Q: The target is a CoA-binding domain-containing protein: MADDIEWILNNSRKIAVVGISDKPDRDSYRVAKYLSDNGYEIIPVNPMIQEWNGKKAYPDILSIPESIDVVDVFRKPDAVPEIVNQAISKRVKAIWLQEGIEHPDSEKRAMANGLRVVSNRCMMKEHRKLHRK

The starting nanobody, numbered sequentially along its chain, is: QVQLQESGGGLVQAGGSLRLSCAASGNISNILLMGWYRQAPGKEREFVAGIYKDRLIYADSVKGRFTISRDNAKNTVYLQMNSLKPEDTAVYYCAALLSSRGGLYWGQGTQVTVSS

Structure prediction before any mutation:
């Protein structure tokens, strides 16, 4: 997991943020904004919004017409199995489950399919650790 | 345990058409996705088109040119490829994802070559 954290942060460009909010006071907005400000391309995923920060939002991972490096998940654990199915189908490189989000069976399935998996961690906090002394 | 048999690849001039077929057999209960991926020389294997549950999904690069369809009685998917371009040149792989366990099951691949 620690090795995967550094690898994902250093080797990813396109991040699909699943469960992203368009409200600035939400964690999913704050983390996505931070990542965008630090050079990552955010692909917003939420069926309830039309856009995020000027970027078209998609209802799910399958509807994204381009390749994805990382799926960054801000959804309840019971949504994780379907997100993993779609991530495998899109052949993403990694899945990142944000703080408080774990689904061990789905995490094992993703790893068995060659995906890197991080769970119960904040991408923003880990990026700050990696770039601070 | 799942076998995928592809057919229909070949050589075609730009602007031409090809139709790929893929039949699934073996232990195929609960297929979640059946579809097509492609791999050009020196590139990663990428999604082209698929049927996920009952939903038709296309990569942006093939929308309007490729049509995926299914014959449920035969567990077969078809990819109609029209208006082919040299950049469509790749090995095309049929793939299936079951809803239970495991990952993508792959066919052997069929070469599609589009000449200018």

A: All structures and binding effects here are computed, not measured.

Q: What does L97Y/L104R do in the binder's CDR3?

A: Predicted affinity decreases sharply. Originally, Leu97 rests against target Asn85 and Ile88, and Leu104 against target Ile88 and Arg91. The candidate has no reliable binding position. Tyrosine may be too bulky, and the new arginine may repel Arg91.

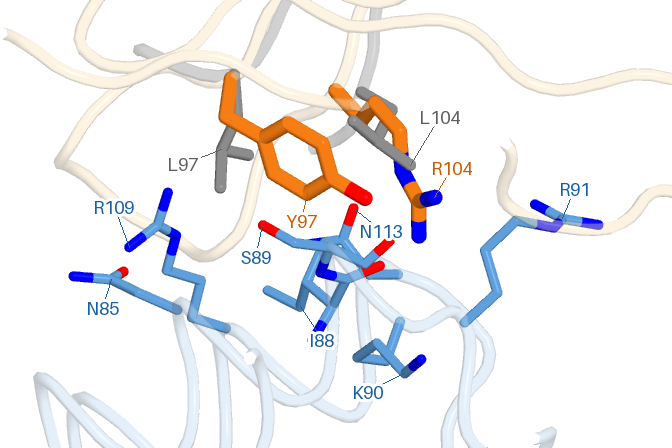
L97Y/L104R is overlaid on the earlier pose near target Ile88 and Arg91, with old side chains gray, new ones orange and target residues blue. Dashes in these pictures mark polar contacts in a single prediction; some don't hold up in repeat predictions, and the text doesn't count them.

Q: What about L33P/I57E/R101T?

A: It is predicted to bind far worse, and its placement is uncertain. Beforehand, binder Leu33 meets target Ser89, Ile57 meets target Leu62, and Arg101 only grazes target Arg109. A charge beside Leu62 may be costly, or proline may distort CDR1.

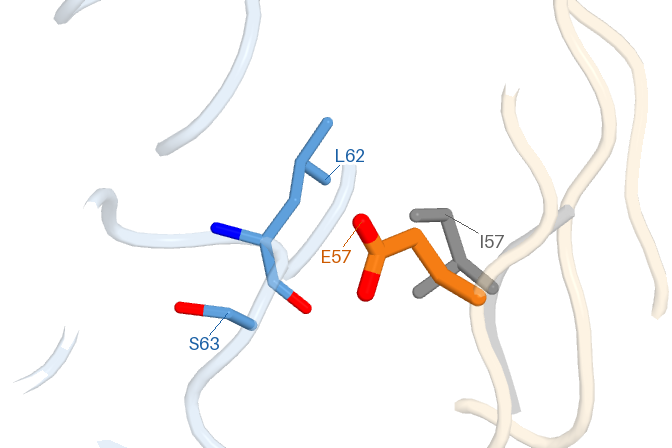
I57E is overlaid on the earlier pose beside target Leu62 and Ser63.

Q: And Y52R/R55I in CDR2?

A: This candidate underperforms badly in silico, with no dependable pose. Binder Tyr52 lies against target Leu62 and hydrogen-bonds to target Glu82, while Arg55 forms a salt bridge with target Asp60. Replacing either could remove an anchor.

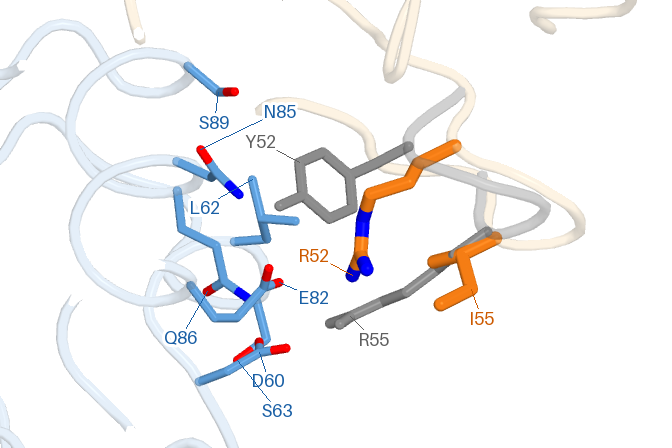
Y52R/R55I is overlaid on the earlier pose near target Asp60, Leu62 and Glu82.

Q: How does R55M/R101Y fare?

A: It is predicted to diminish binding greatly, leaving the complex ill-defined. Neutral methionine cannot reproduce Arg55's salt bridge to target Asp60, although the tyrosine introduced near target Arg109 may also contribute.

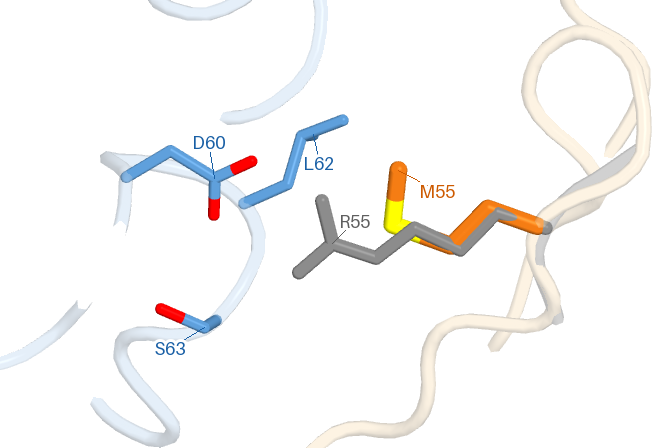
R55M is overlaid on the earlier pose beside target Asp60.

Q: What happens with L97I/L104F?

A: Predicted affinity decreases steeply, and no convincing pose emerges. Both side chains stay hydrophobic, so the surface around target Ile88, which both leucines touch, seems sensitive to shape.

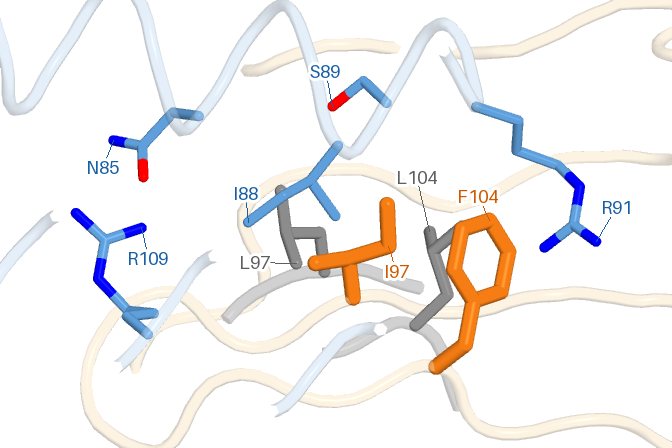
L97I/L104F appears with target Asn85, Ile88 and Arg91.

Q: And L98Y/G103L?

A: It outperforms the start in silico and becomes the current lead. Binder position 98 keeps its backbone hydrogen bond to target Arg109. Position 103 exchanges a backbone bond to target Asn113 for packing against target Ala112. That added nonpolar contact is a plausible reason, though neither mutation is assessed alone.

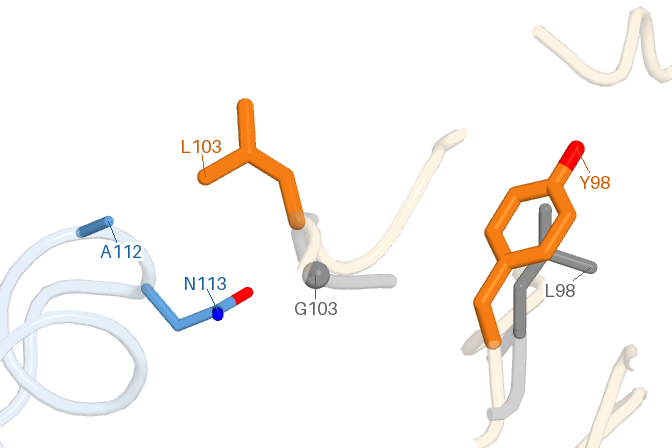
L98Y/G103L appears with target Ala112 and Asn113.

Q: What does K53R/S100T/L103F do to that lead?

A: It is predicted to bind much worse and cannot be placed confidently. In the lead, Lys53 pairs with target Glu82, Ser100's backbone bonds to target Arg109, and Leu103 touches target Ala112. Each replacement is larger, so crowding is possible.

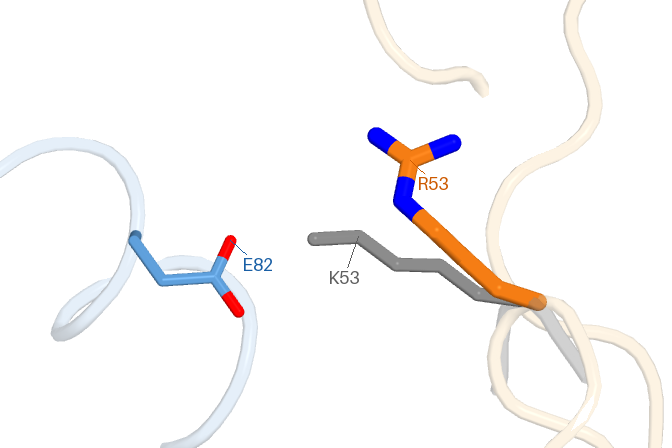
K53R is overlaid on the earlier pose beside target Glu82.

Q: How about S100D/R101K?

A: Predicted affinity is about unchanged, so the lead stays. Binder position 100 loses its backbone hydrogen bond to target Arg109, while Lys101 gains one. The loop appears to trade one bond for another.

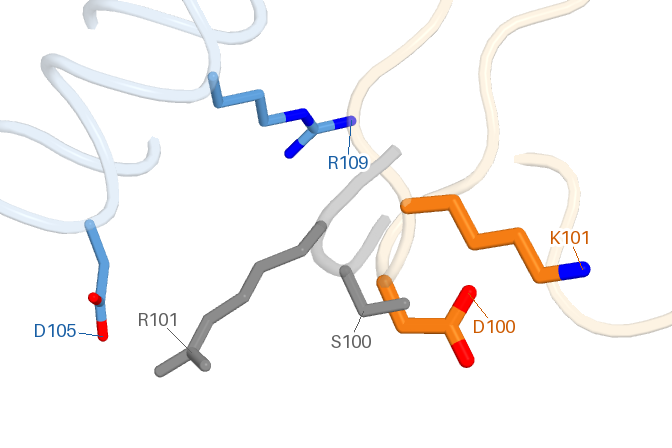
S100D/R101K appears with target Asp105 and Arg109.

Q: And L32F/Y52H/L97W?

A: It underperforms severely in silico, without a trustworthy pose. All three original residues touch target Asn85, and Tyr52 also reaches target Leu62, Glu82, Gln86 and Ser89. Histidine may cover less of this surface, while the two added aromatics may crowd it.

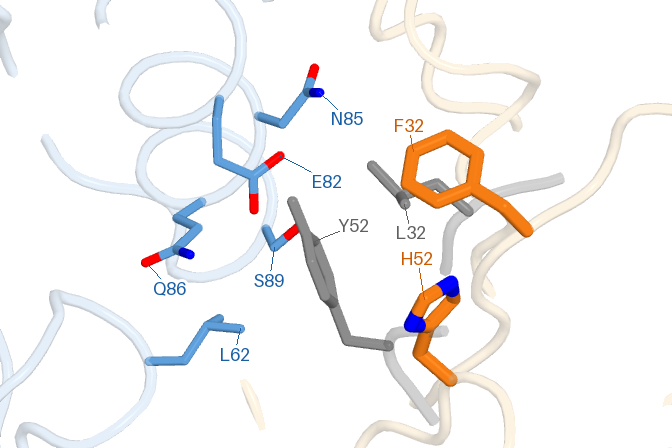
L32F/Y52H is overlaid on the earlier pose near target Glu82 and Asn85.

Q: What comes of L32I/R101G?

A: Predicted affinity increases, making this the current lead. Binder Ile32 only brushes target Glu82 and Asn85, whereas leucine packs against Asn85. Gly101 replaces a glancing contact with a backbone hydrogen bond to target Arg109. Glycine may help by freeing the loop or removing a like charge, but its share is not isolated.

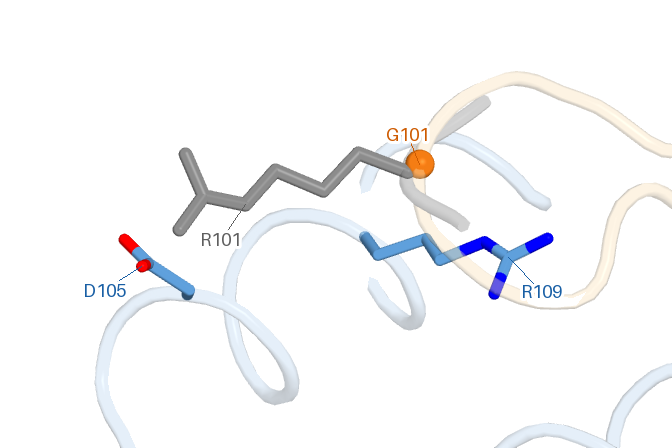
R101G appears with target Asp105 and Arg109.

Q: What about I57V/L97M?

A: The pair is predicted to diminish binding strongly. Val57 still touches target Leu62, and Met97 target Asn85 and Ile88, while binder Ile32 gains packing on Asn85. However, binder Tyr98, Ser99 and Gly101 lose backbone bonds to target Arg109 or Asn85, suggesting that CDR3 shifts.

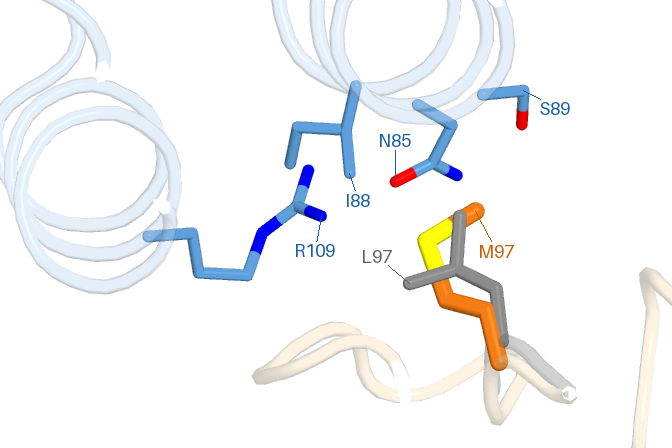
L97M appears with target Asn85, Ile88 and Arg109.

Q: And I32L/I57A?

A: Predicted affinity decreases greatly. Leu32 regains contact with target Asn85, and Ala57 still reaches target Leu62. Yet binder Arg55 loses a hydrogen bond to target Ser63, and Tyr98 and Ser99 lose backbone bonds. Alanine may fill too little space, and the reversion at 32 may unsettle CDR3.

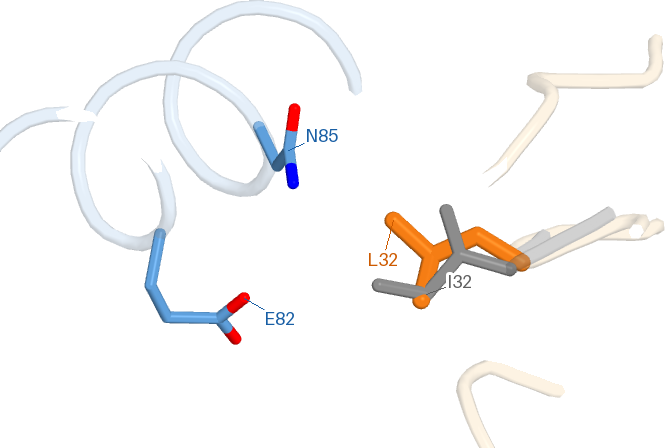
I32L appears with target Glu82 and Asn85.

Q: How does I32L/Y98F/L104F compare?

A: It is predicted to bind far worse. Leu32 again meets target Asn85, Phe98 keeps the backbone bond to target Arg109, and Phe104 adds target Arg91 to that position's contacts. Although binder Tyr52 gains target Ser89, binder Arg45, Arg55 and Asp60 lose interactions with target Arg91, Ser63 and Pro65, respectively. The ring at 104 may displace the framework.

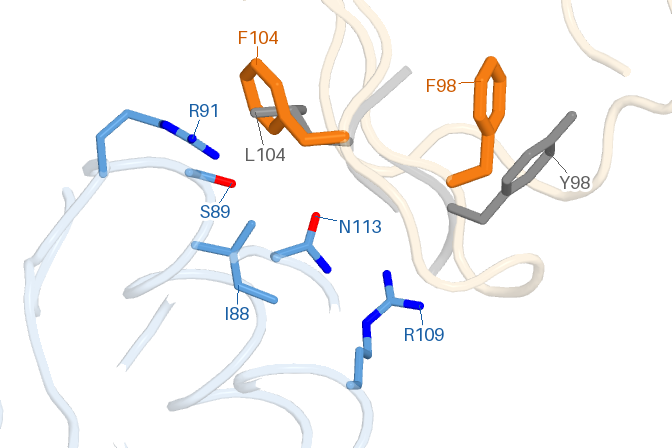
Y98F/L104F appears with target Ile88, Arg91 and Arg109.

Q: What about I57Y/A59I/L104M?

A: This candidate is predicted to boost binding and becomes the current lead. Where isoleucine touches only target Leu62, Tyr57 spans target Asp60, Leu62 and Ser63, hydrogen-bonding to that aspartate. Ile59 newly grazes target Pro65 and Lys90, and Met104 preserves contacts with target Ile88 and Asn113. Binder Phe47 and Leu97 gain packing on target Leu62 and Arg109, respectively, while Arg55 loses its Ser63 bond. Tyrosine's ring and hydroxyl plausibly suit this partly polar patch, though the three mutations cannot be separated.

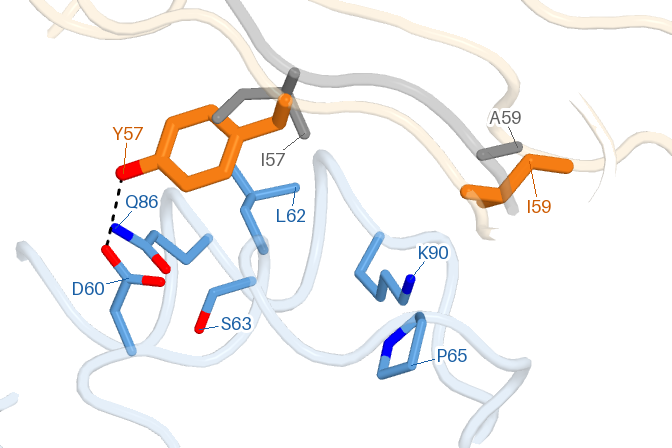
I57Y/A59I appears with target Asp60, Leu62, Ser63 and Pro65.

Q: And Y57R/Y98D?

A: It underperforms the lead by a wide margin in silico. Arg57 forms a salt bridge with target Asp60, and Asp98 retains the backbone bond to target Arg109. But binder Phe47, Tyr52 and Leu97 lose packing on target Leu62, Asn85 and Arg109, respectively. Charge pairing apparently cannot make up for it.

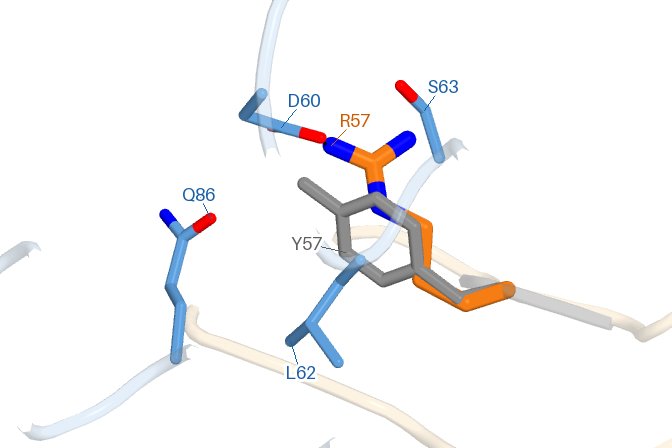
Y57R appears with target Asp60, Leu62 and Ser63.

Q: What does S99D/S100R/G101R do?

A: Predicted binding stays about level, and the lead is kept. Ser99's backbone bonds to target Asn85 and Arg109; Asp99 bonds to Asn85 but approaches the like-charged target Glu82. Position 100 goes from grazing Arg109 to touching target Pro81 and bonding to Asn85, and 101 keeps its backbone bond. Binder Tyr52 gains an Asn85 bond as Leu97 loses Arg109. Gains and costs may cancel.

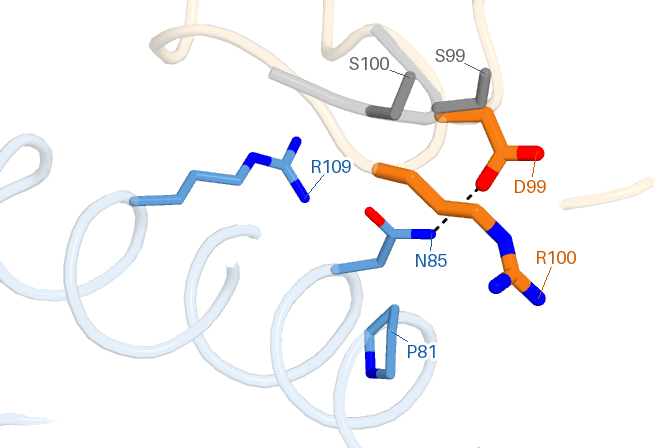
S99D/S100R appears with target Pro81, Asn85 and Arg109.

Q: How about Y52N/R55Y?

A: Predicted affinity decreases sharply, with no credible pose. Asparagine probably cannot match Tyr52's reach from target Leu62 to Gln86, and Tyr55 lacks the charge to pair with target Asp60.

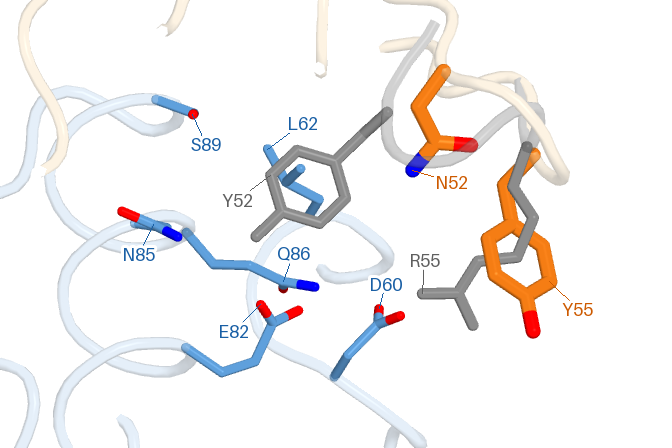
Y52N/R55Y is overlaid on the earlier pose near target Asp60, Leu62 and Glu82.

Q: And Y52V/L103F?

A: It is predicted to bind much worse, in a different pose. Position 52 leaves its broad patch around target Glu82 and merely skims target Pro47 and Pro59. Position 103 leaves target Ala112 and Asn113 for a faint touch on target Asp78. The original fit seems no longer supported.

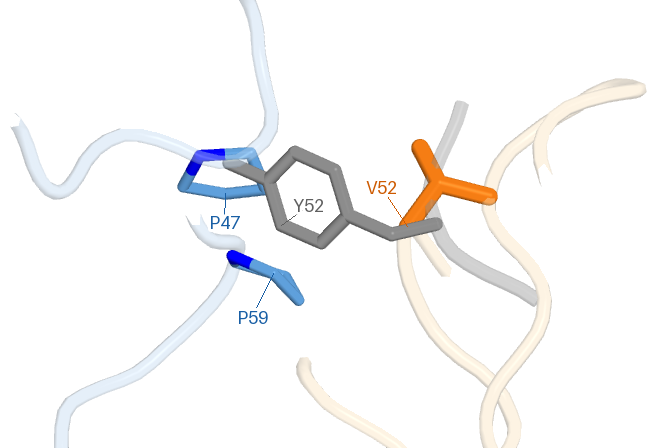
Y52V appears near target Pro47 and Pro59, with the old binder overlaid on the new pose.

Q: Which design is best overall?

A: The one carrying L32I/I57Y/A59I/L98Y/R101G/G103L/L104M, which is predicted to bind far better than the start, with a confidently modelled interface: QVQLQESGGGLVQAGGSLRLSCAASGNISNIILMGWYRQAPGKEREFVAGIYKDRLYYIDSVKGRFTISRDNAKNTVYLQMNSLKPEDTAVYYCAALYSSGGLMYWGQGTQVTVSS

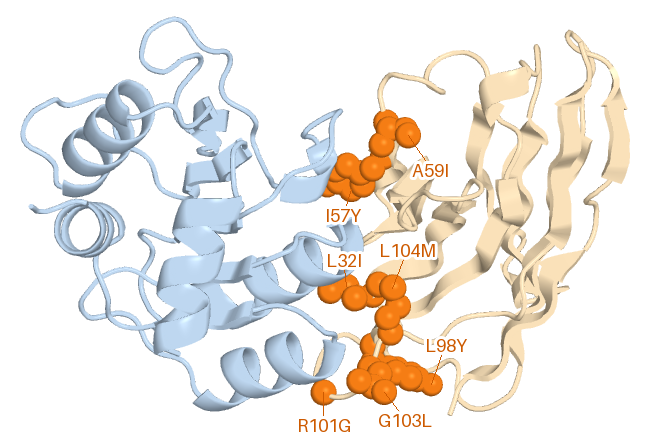
The final complex shows the target in pale blue, the binder in pale orange and the mutated side chains as orange spheres.

Q: What does this target want from a binder?

A: In CDR2, the predictions favor tyrosines at 52 and 57, which cover target Leu62 and hydrogen-bond to nearby acids. Positive Lys53 and Arg55 pair with those acids, target Glu82 and Asp60. Binder Leu33, Tyr37, Arg45 and Trp106 hold the stretch around target Ser89 and Arg91.

In CDR3, they favor nonaromatic hydrophobic side chains: Leu97 and Met104 against target Ile88, and Leu103 against target Ala112. The loop between them grips target Asn85, Arg109 and Asn113 through its backbone, which may explain why positions 99 to 101 tolerate some charged replacements.

They disfavor candidates that replace Tyr52, Arg55 or Leu97, shrink or charge position 57, restore leucine at 32, or put phenylalanine at 103 or 104. Those mutations all come in combinations, so each warning is an inference.